# Tuning a nanobody against a tRNA-intron endonuclease

The target is a tRNA-intron endonuclease from the TACK group: MSNPARGVLLGDRVLVWDREDARRLFSDGFFGKPLGVPKPKGPDFDEPLVLDLVEARYLVEEGRLELVDGGGRRIGRADLRNRCRSSDEYFEEKYRVYRDLRNSGYVVSAGIKFGSDFAVYERGPGIDHAPFLVHVLKSGSPVTANYIILAGRLATAVRKKFVLAVVGKRRTRYLEFEWWRP

The starting nanobody, numbered sequentially along its chain: QVQLVESGGGLVQAGGSLRLSCAVSGRTDGIYVVGWFRQAPGKEREFVAGIRLILGTTYVADSAKGRFTISRDNAKNSVYLQMDSLKPEDTALYYCAAAERLRGPGLYLPEAYDYWGQGTQVTVSS

Folding the sequences together gives this model.
């Protein structure tokens, strides 16, 4: 059993400075990205690891990460939740989806470059099986036909599947979209 | 709190087919993965197929690729293993297993699964 990694919360990002902690988090689930290295070749980087808040919260709840602020004071789970809620109106819905996917054993990364909330991999970025782009919606939110068409086109352009995660009070529904091509 | 009941095993000729079922009951809302494992006499329990329930992604061991298919029926809370082109080497006790939390490589590892069924025997004669 390893000790949890130590991260420094700076704004809306967490930095993991220890090389072995950074490499372990990245190699065991593709958490975070090495600072200044958008496409690392493998886990043998020397750069600090940068985590977003959804990643950090998951790792803290799993006991794999402990956080301090810039002054070295510990940041507890309640304070982290407050920071998360302040950062994004829909953080809680996104986190529930993130946790579902991670608990299923998927690798989950930011989907911003694909126009989605998450990019979801079976093995990891650059190792790809039919990976997914997941968009998070709160139950009852309207969507337009144009939104569905655009999301579908973007996913197809990068050979990924388009998924809507609709977050309700008690459960989340996952809707996968594919083009009908007889 | 979670129970798994396998069915569908039996005796079949080489080249034949069987469909195994795993009925999942109890507190199933926290189950994220279901896997099929098998154990031949004198051997270790080995991964056969698995499914991640959230997105329905399936996995099949190399020895069974092209022959076995895993699927699910959410309405019946059941997972199926369709076994085609059976060989005598497929003879084993087949177990269904379920996990509440799984890290990536754990899909293939028996020790990563929290709940196990009793097993159903599959015997393939030549």

All structures and binding outcomes here are computed, and none of these nanobodies has been made or measured.

## Trial 1: R52K/R101K

Binder Arg52, in CDR2, hydrogen-bonds to the backbone of target Ser104 and Gly105, while binder Arg101, in CDR3, forms a salt bridge with target Glu62. With both changed to lysine, the design is predicted to bind more tightly and becomes the running best.

Lys52 keeps the Gly105 bond and Lys101 keeps the salt bridge. A smaller positive group seems sufficient at both sites, though the contacts do not explain the gain.

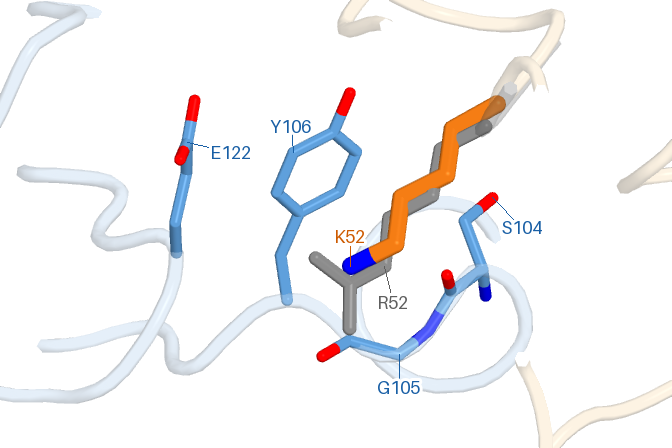
R52K beside target Ser104, Gly105 and Tyr106, with the old side chain gray, the new one orange and target residues blue. Dashes in these pictures mark polar contacts in a single prediction; the description keeps to bonds found in a majority of the models.

## Trial 2: I54T/T57N

In CDR2, binder Ile54 rests against target Tyr174, and binder Thr57 hydrogen-bonds to target Tyr106 and touches Glu122. The variant is predicted to bind far more weakly than the running best.

Thr54 gains a hydrogen bond to target Ser104, and Asn57 keeps the one to Tyr106. However, the nanobody shifts, these positions leave Tyr174 and Glu122, and binder Leu55 loses target Phe132. The extra hydrogen bond apparently cannot repay the disturbed packing.

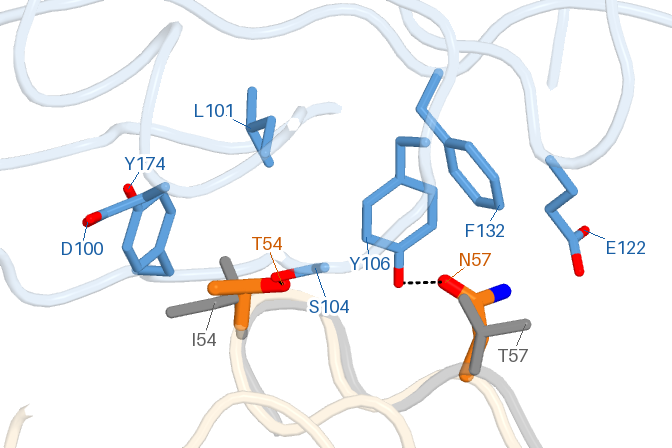
I54T/T57N with target Asp100, Ser104, Tyr106, Glu122 and Tyr174.

## Trial 3: K101S/L102A

Two CDR3 side chains shrink: Lys101, which pairs with target Glu62, and Leu102, whose backbone hydrogen-bonds to that of target Asn103. This design is predicted to bind much more weakly.

Ser101 and Ala102 only graze the target, and both the salt bridge and the backbone bond disappear. Either loss could be responsible.

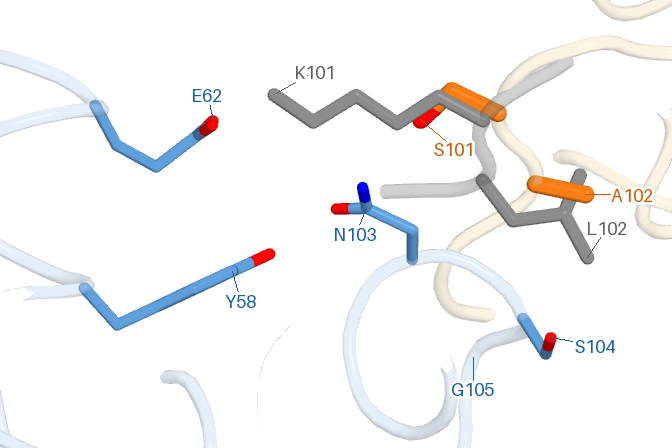
K101S/L102A with target Glu62, Asn103, Ser104 and Gly105.

## Trial 4: L102W

Binder Leu102, with its backbone bond to target Asn103, now changes alone. With tryptophan there, the nanobody is predicted to bind far more weakly.

Trp102 keeps the bond and adds contact with target Ser104 and Gly105. Over in CDR2, however, Lys52 loses its packing against target Gly105, as does Thr57 against target Tyr106. The bulky ring may be unsettling the neighboring loop.

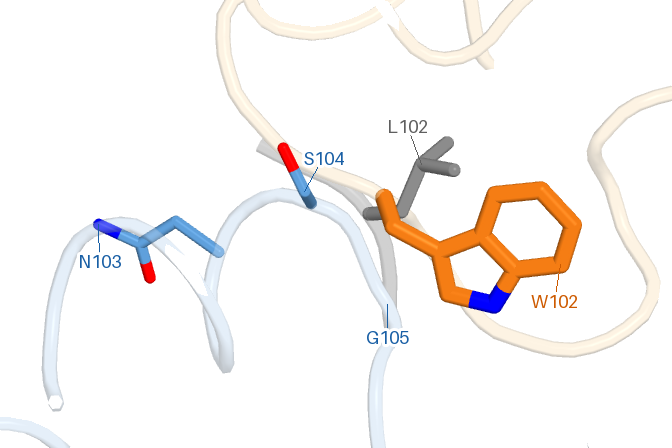
L102W beside target Asn103, Ser104 and Gly105.

## Trial 5: I54M/L102R

Binder Ile54, which touches target Tyr174, becomes a flexible methionine, and binder Leu102, bonded to target Asn103, becomes a charged arginine. The pair is predicted to bind much more weakly than the running best.

No reliable arrangement of the complex emerges, so there are no contacts to show which change does the damage.

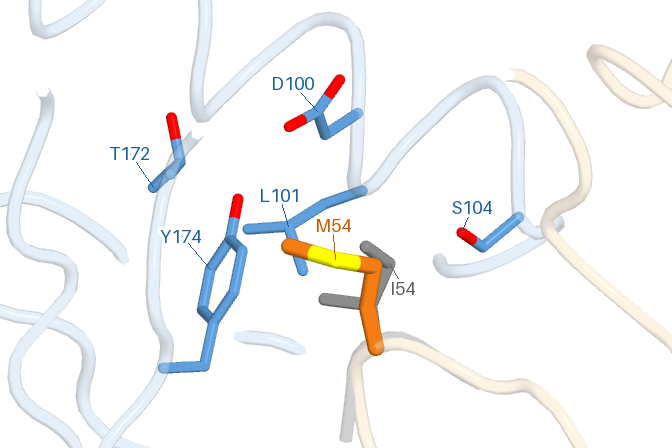
I54M laid onto the earlier design's pose, near target Asp100, Leu101 and Tyr174.

## Trial 6: K52L/Y59L

In CDR2, Lys52 hydrogen-bonds to the backbone of target Gly105, and Tyr59 brushes target Glu122. Leucine at both positions gives a design predicted to bind far more weakly.

Its placement on the target is uncertain. Leucine's side chain cannot donate lysine's hydrogen bond, which may matter, but Y59L could contribute too.

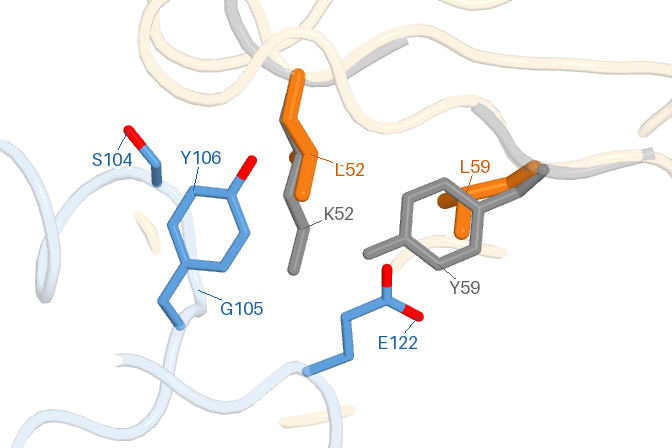
K52L/Y59L laid onto the earlier design's pose, near target Gly105, Tyr106 and Glu122.

## Trial 7: L55S/T57V

Binder Leu55 sits in a hydrophobic patch formed by target Leu101, Tyr106, Phe132, Val163 and Tyr174, and binder Thr57 hydrogen-bonds to that same Tyr106. After both changes, the nanobody is predicted to bind much more weakly.

The modelled complex is too uncertain to read. Chemically, serine is small and polar for such a patch, and valine lacks threonine's hydroxyl, so both are plausible causes.

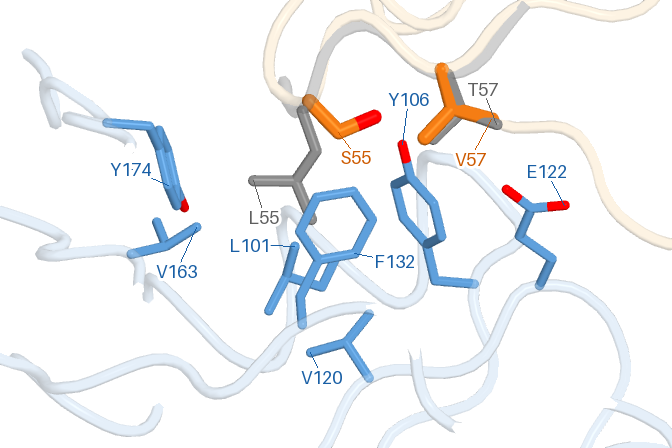
L55S/T57V laid onto the earlier design's pose, near target Leu101, Tyr106, Phe132 and Val163.

## Trial 8: L55M

Binder Leu55, in the same patch, becomes methionine. The design is predicted to bind about as tightly as the running best, so leucine stays.

Met55 reaches target Tyr106, Phe132, Val163 and Tyr174, while binder Ile54 takes over the contact with target Leu101. Binder Lys52 trades its bond to target Gly105 for a salt bridge with target Glu122. The patch seems to accept another hydrophobic side chain of similar size.

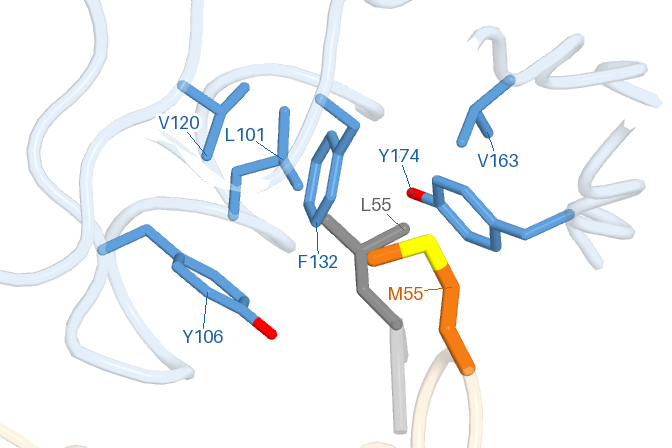
L55M among target Leu101, Tyr106, Phe132, Val163 and Tyr174.

## Trial 9: Y32L

Binder Tyr32, in CDR1, lies against target Asp100, Asn103 and Ser104 and hydrogen-bonds to Asp100. The leucine variant is predicted to bind more tightly and is carried forward.

Leu32 touches the same residues without the hydrogen bond. Meanwhile, binder Ile54 gains target Leu101 and binder Leu55 gains target Val120. A smaller residue here may let CDR2 settle further into the hydrophobic patch.

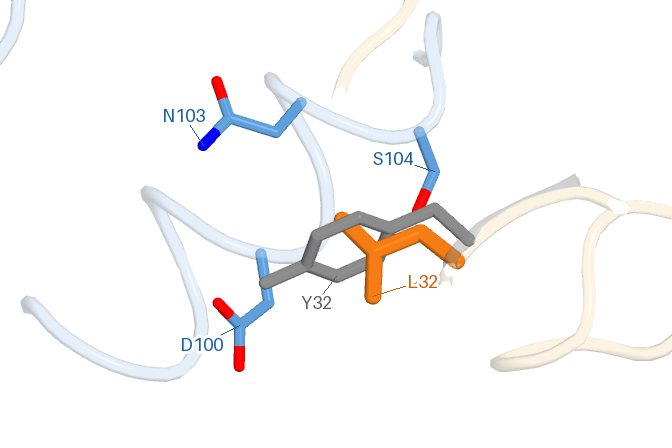
Y32L beside target Asp100, Asn103 and Ser104.

## Trial 10: L32W

The binder's new Leu32, against target Asp100, Asn103 and Ser104, becomes tryptophan. This version is predicted to bind more weakly.

Trp32 retains Asp100 and Ser104 but loses Asn103. Leucine has now outperformed both tyrosine and tryptophan, suggesting that large aromatic rings fit less well along this target helix.

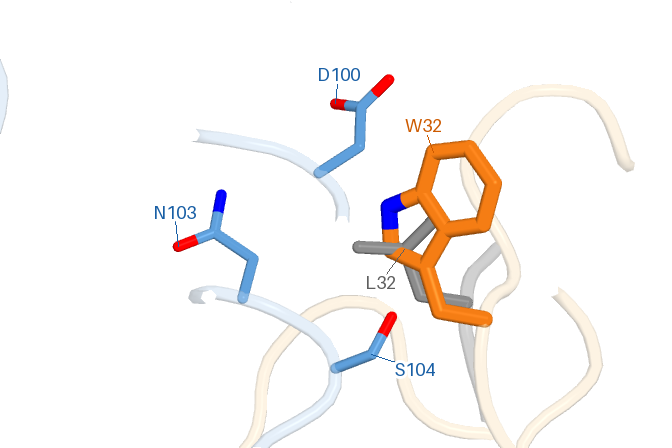
L32W beside target Asp100, Asn103 and Ser104.

## Trial 11: K52P

In the running best, binder Lys52 hydrogen-bonds to the backbone of target Ser104 and Gly105. With proline in its place, the design is predicted to bind far more weakly.

Pro52 touches only target Tyr106. Backbone carbonyls at the end of a helix generally welcome a positive hydrogen-bond donor, and proline offers neither charge nor donor. Its rigid ring may also strain CDR2.

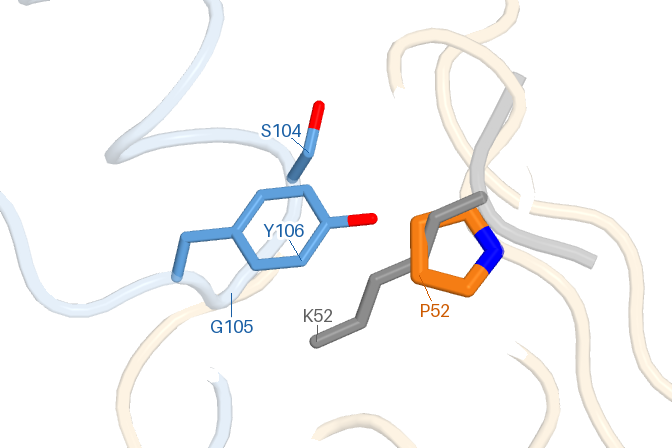
K52P beside target Ser104, Gly105 and Tyr106.

## Trial 12: G56D/L102I

Gly56 in CDR2 skims target Tyr106, and Leu102 in CDR3 makes its backbone bond to target Asn103. The double variant is predicted to bind more tightly, making it the running best.

Asp56 remains at the margin, while Ile102 bonds to the backbones of both target Asn103 and Gly105. Isoleucine's branching near the backbone may favor a suitable loop shape, but neither change is tested alone.

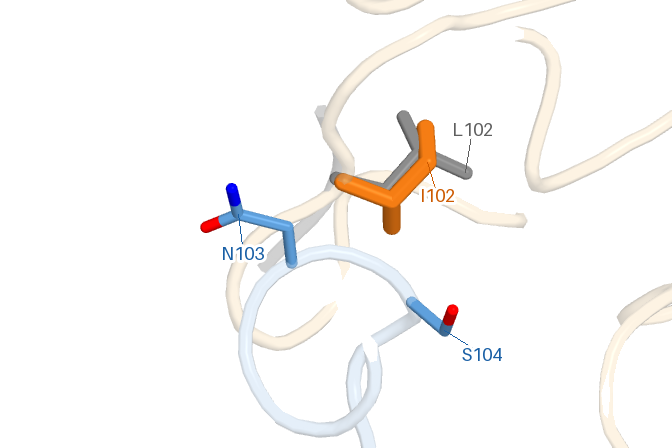
L102I beside target Asn103 and Ser104.

## Trial 13: P105Q

Binder Pro105, in CDR3, makes no lasting contact with the target. With glutamine there, the nanobody is predicted to bind more tightly, and the change is kept.

Gln105 has no consistent target partner either, so contacts do not explain the result. Removing proline's constraint might let the loop relax.

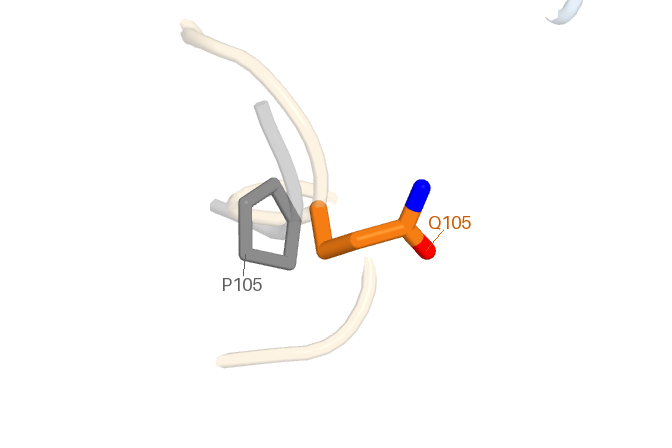
P105Q, with no target residue close enough to be drawn.

## Trial 14: L55P/R103S

Binder Leu55 occupies the hydrophobic patch, and binder Arg103, in CDR3, forms a salt bridge with target Asp28 while lying near the like-charged target Arg64. This variant is predicted to bind much more weakly.

Pro55 keeps target Phe132 and Val163 and gains Glu176, but loses Leu101, Tyr106 and Val120. Ser103 escapes Arg64 at the price of the salt bridge. These losses probably outweigh any relief from repulsion, though their shares cannot be separated.

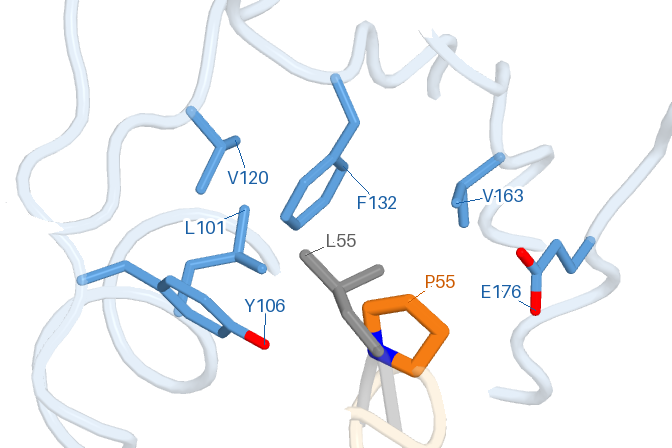
L55P among target Leu101, Tyr106, Val120, Phe132, Val163 and Glu176.

## Trial 15: I102V

Binder Ile102, bonded through its backbone to target Asn103 and Gly105, is shortened by one carbon. The design is predicted to bind about equally well, and isoleucine is retained.

Val102 keeps the Asn103 bond, loses the Gly105 bond and touches target Ser104. Binder Leu55 also slips off target Val120. Neither lost contact appears essential.

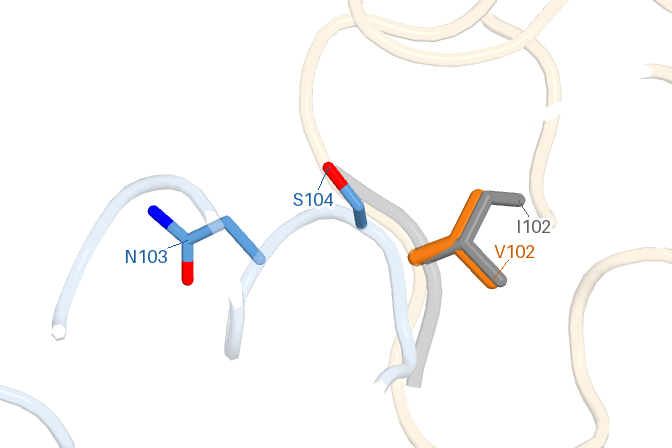
I102V beside target Asn103 and Ser104.

## Trial 16: E100T

Binder Glu100, in CDR3, makes only glancing contact with target Asn103. Changing it to threonine leaves predicted binding essentially unchanged, and the running best stands.

Thr100 is just as peripheral, which suggests that the negative charge here contributes little to the interface.

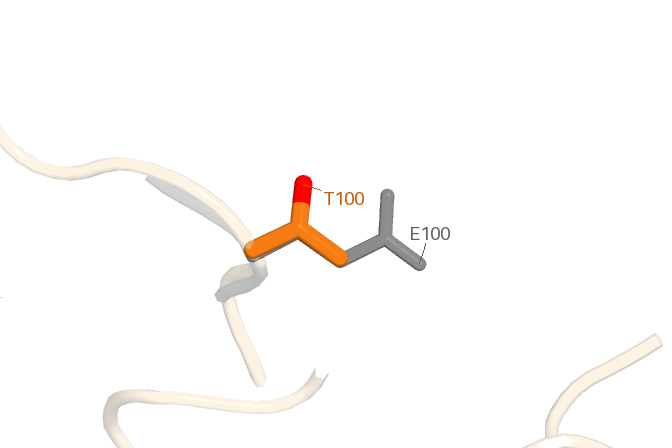
E100T, with no target residue near enough to be drawn.

## Trial 17: I54R

Binder Ile54 nestles against target Asp100, Leu101 and Tyr174. The arginine variant is predicted to bind more weakly.

Arg54 forms a salt bridge with Asp100 and keeps Tyr174, but loses Leu101, while binder Val33 loses target Ser104. Hydrophobic fit seems to be worth more here than a new charge pair.

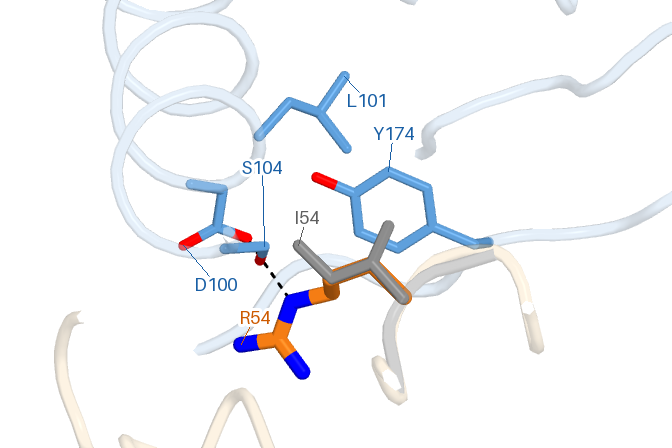
I54R with target Asp100, Leu101, Ser104 and Tyr174.

## What this target wants from a binder

The overall best design comes from trial 13 and carries Y32L/R52K/G56D/R101K/L102I/P105Q. It is predicted to bind far more tightly than the starting nanobody, with a confidently modelled interface.

Its sequence is: QVQLVESGGGLVQAGGSLRLSCAVSGRTDGILVVGWFRQAPGKEREFVAGIKLILDTTYVADSAKGRFTISRDNAKNSVYLQMDSLKPEDTALYYCAAAEKIRGQGLYLPEAYDYWGQGTQVTVSS

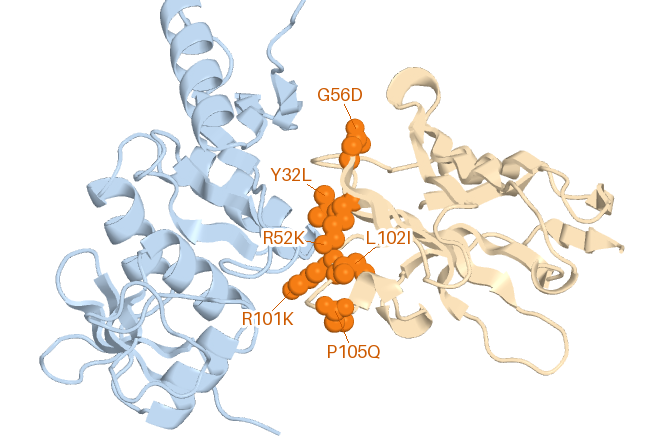
The whole final complex, with the target pale blue, the binder pale orange and side chains that differ from the start as orange spheres.

The predictions favor a hydrophobic center in CDR2. Binder Ile54 and Leu55 together cover target Leu101, Tyr106, Val120, Phe132, Val163 and Tyr174, and methionine is tolerated at 55. Hydrogen bonds surround this center, running from binder Lys52 to the backbone of target Ser104 and Gly105, from binder Thr57 to target Tyr106, and from binder Tyr59 to target Glu122. In CDR1, leucine at 32 is favored over the aromatics tried.

In CDR3, the favored design has positive side chains at 101 and 103, facing target Glu62 and Asp28 respectively. Between them, a compact branched residue, isoleucine or valine, holds a backbone bond to target Asn103. Glutamine is preferred to proline at binder position 105, for reasons the contacts do not reveal.

On the binder, the predictions argue against tryptophan at 32 or 102, proline at 52 and arginine at 54. Serine or proline at 55 and removal of either CDR3 salt bridge also look risky, although those were tried only alongside other changes. Here, a new hydrogen bond or salt bridge is no reason to give up good hydrophobic packing.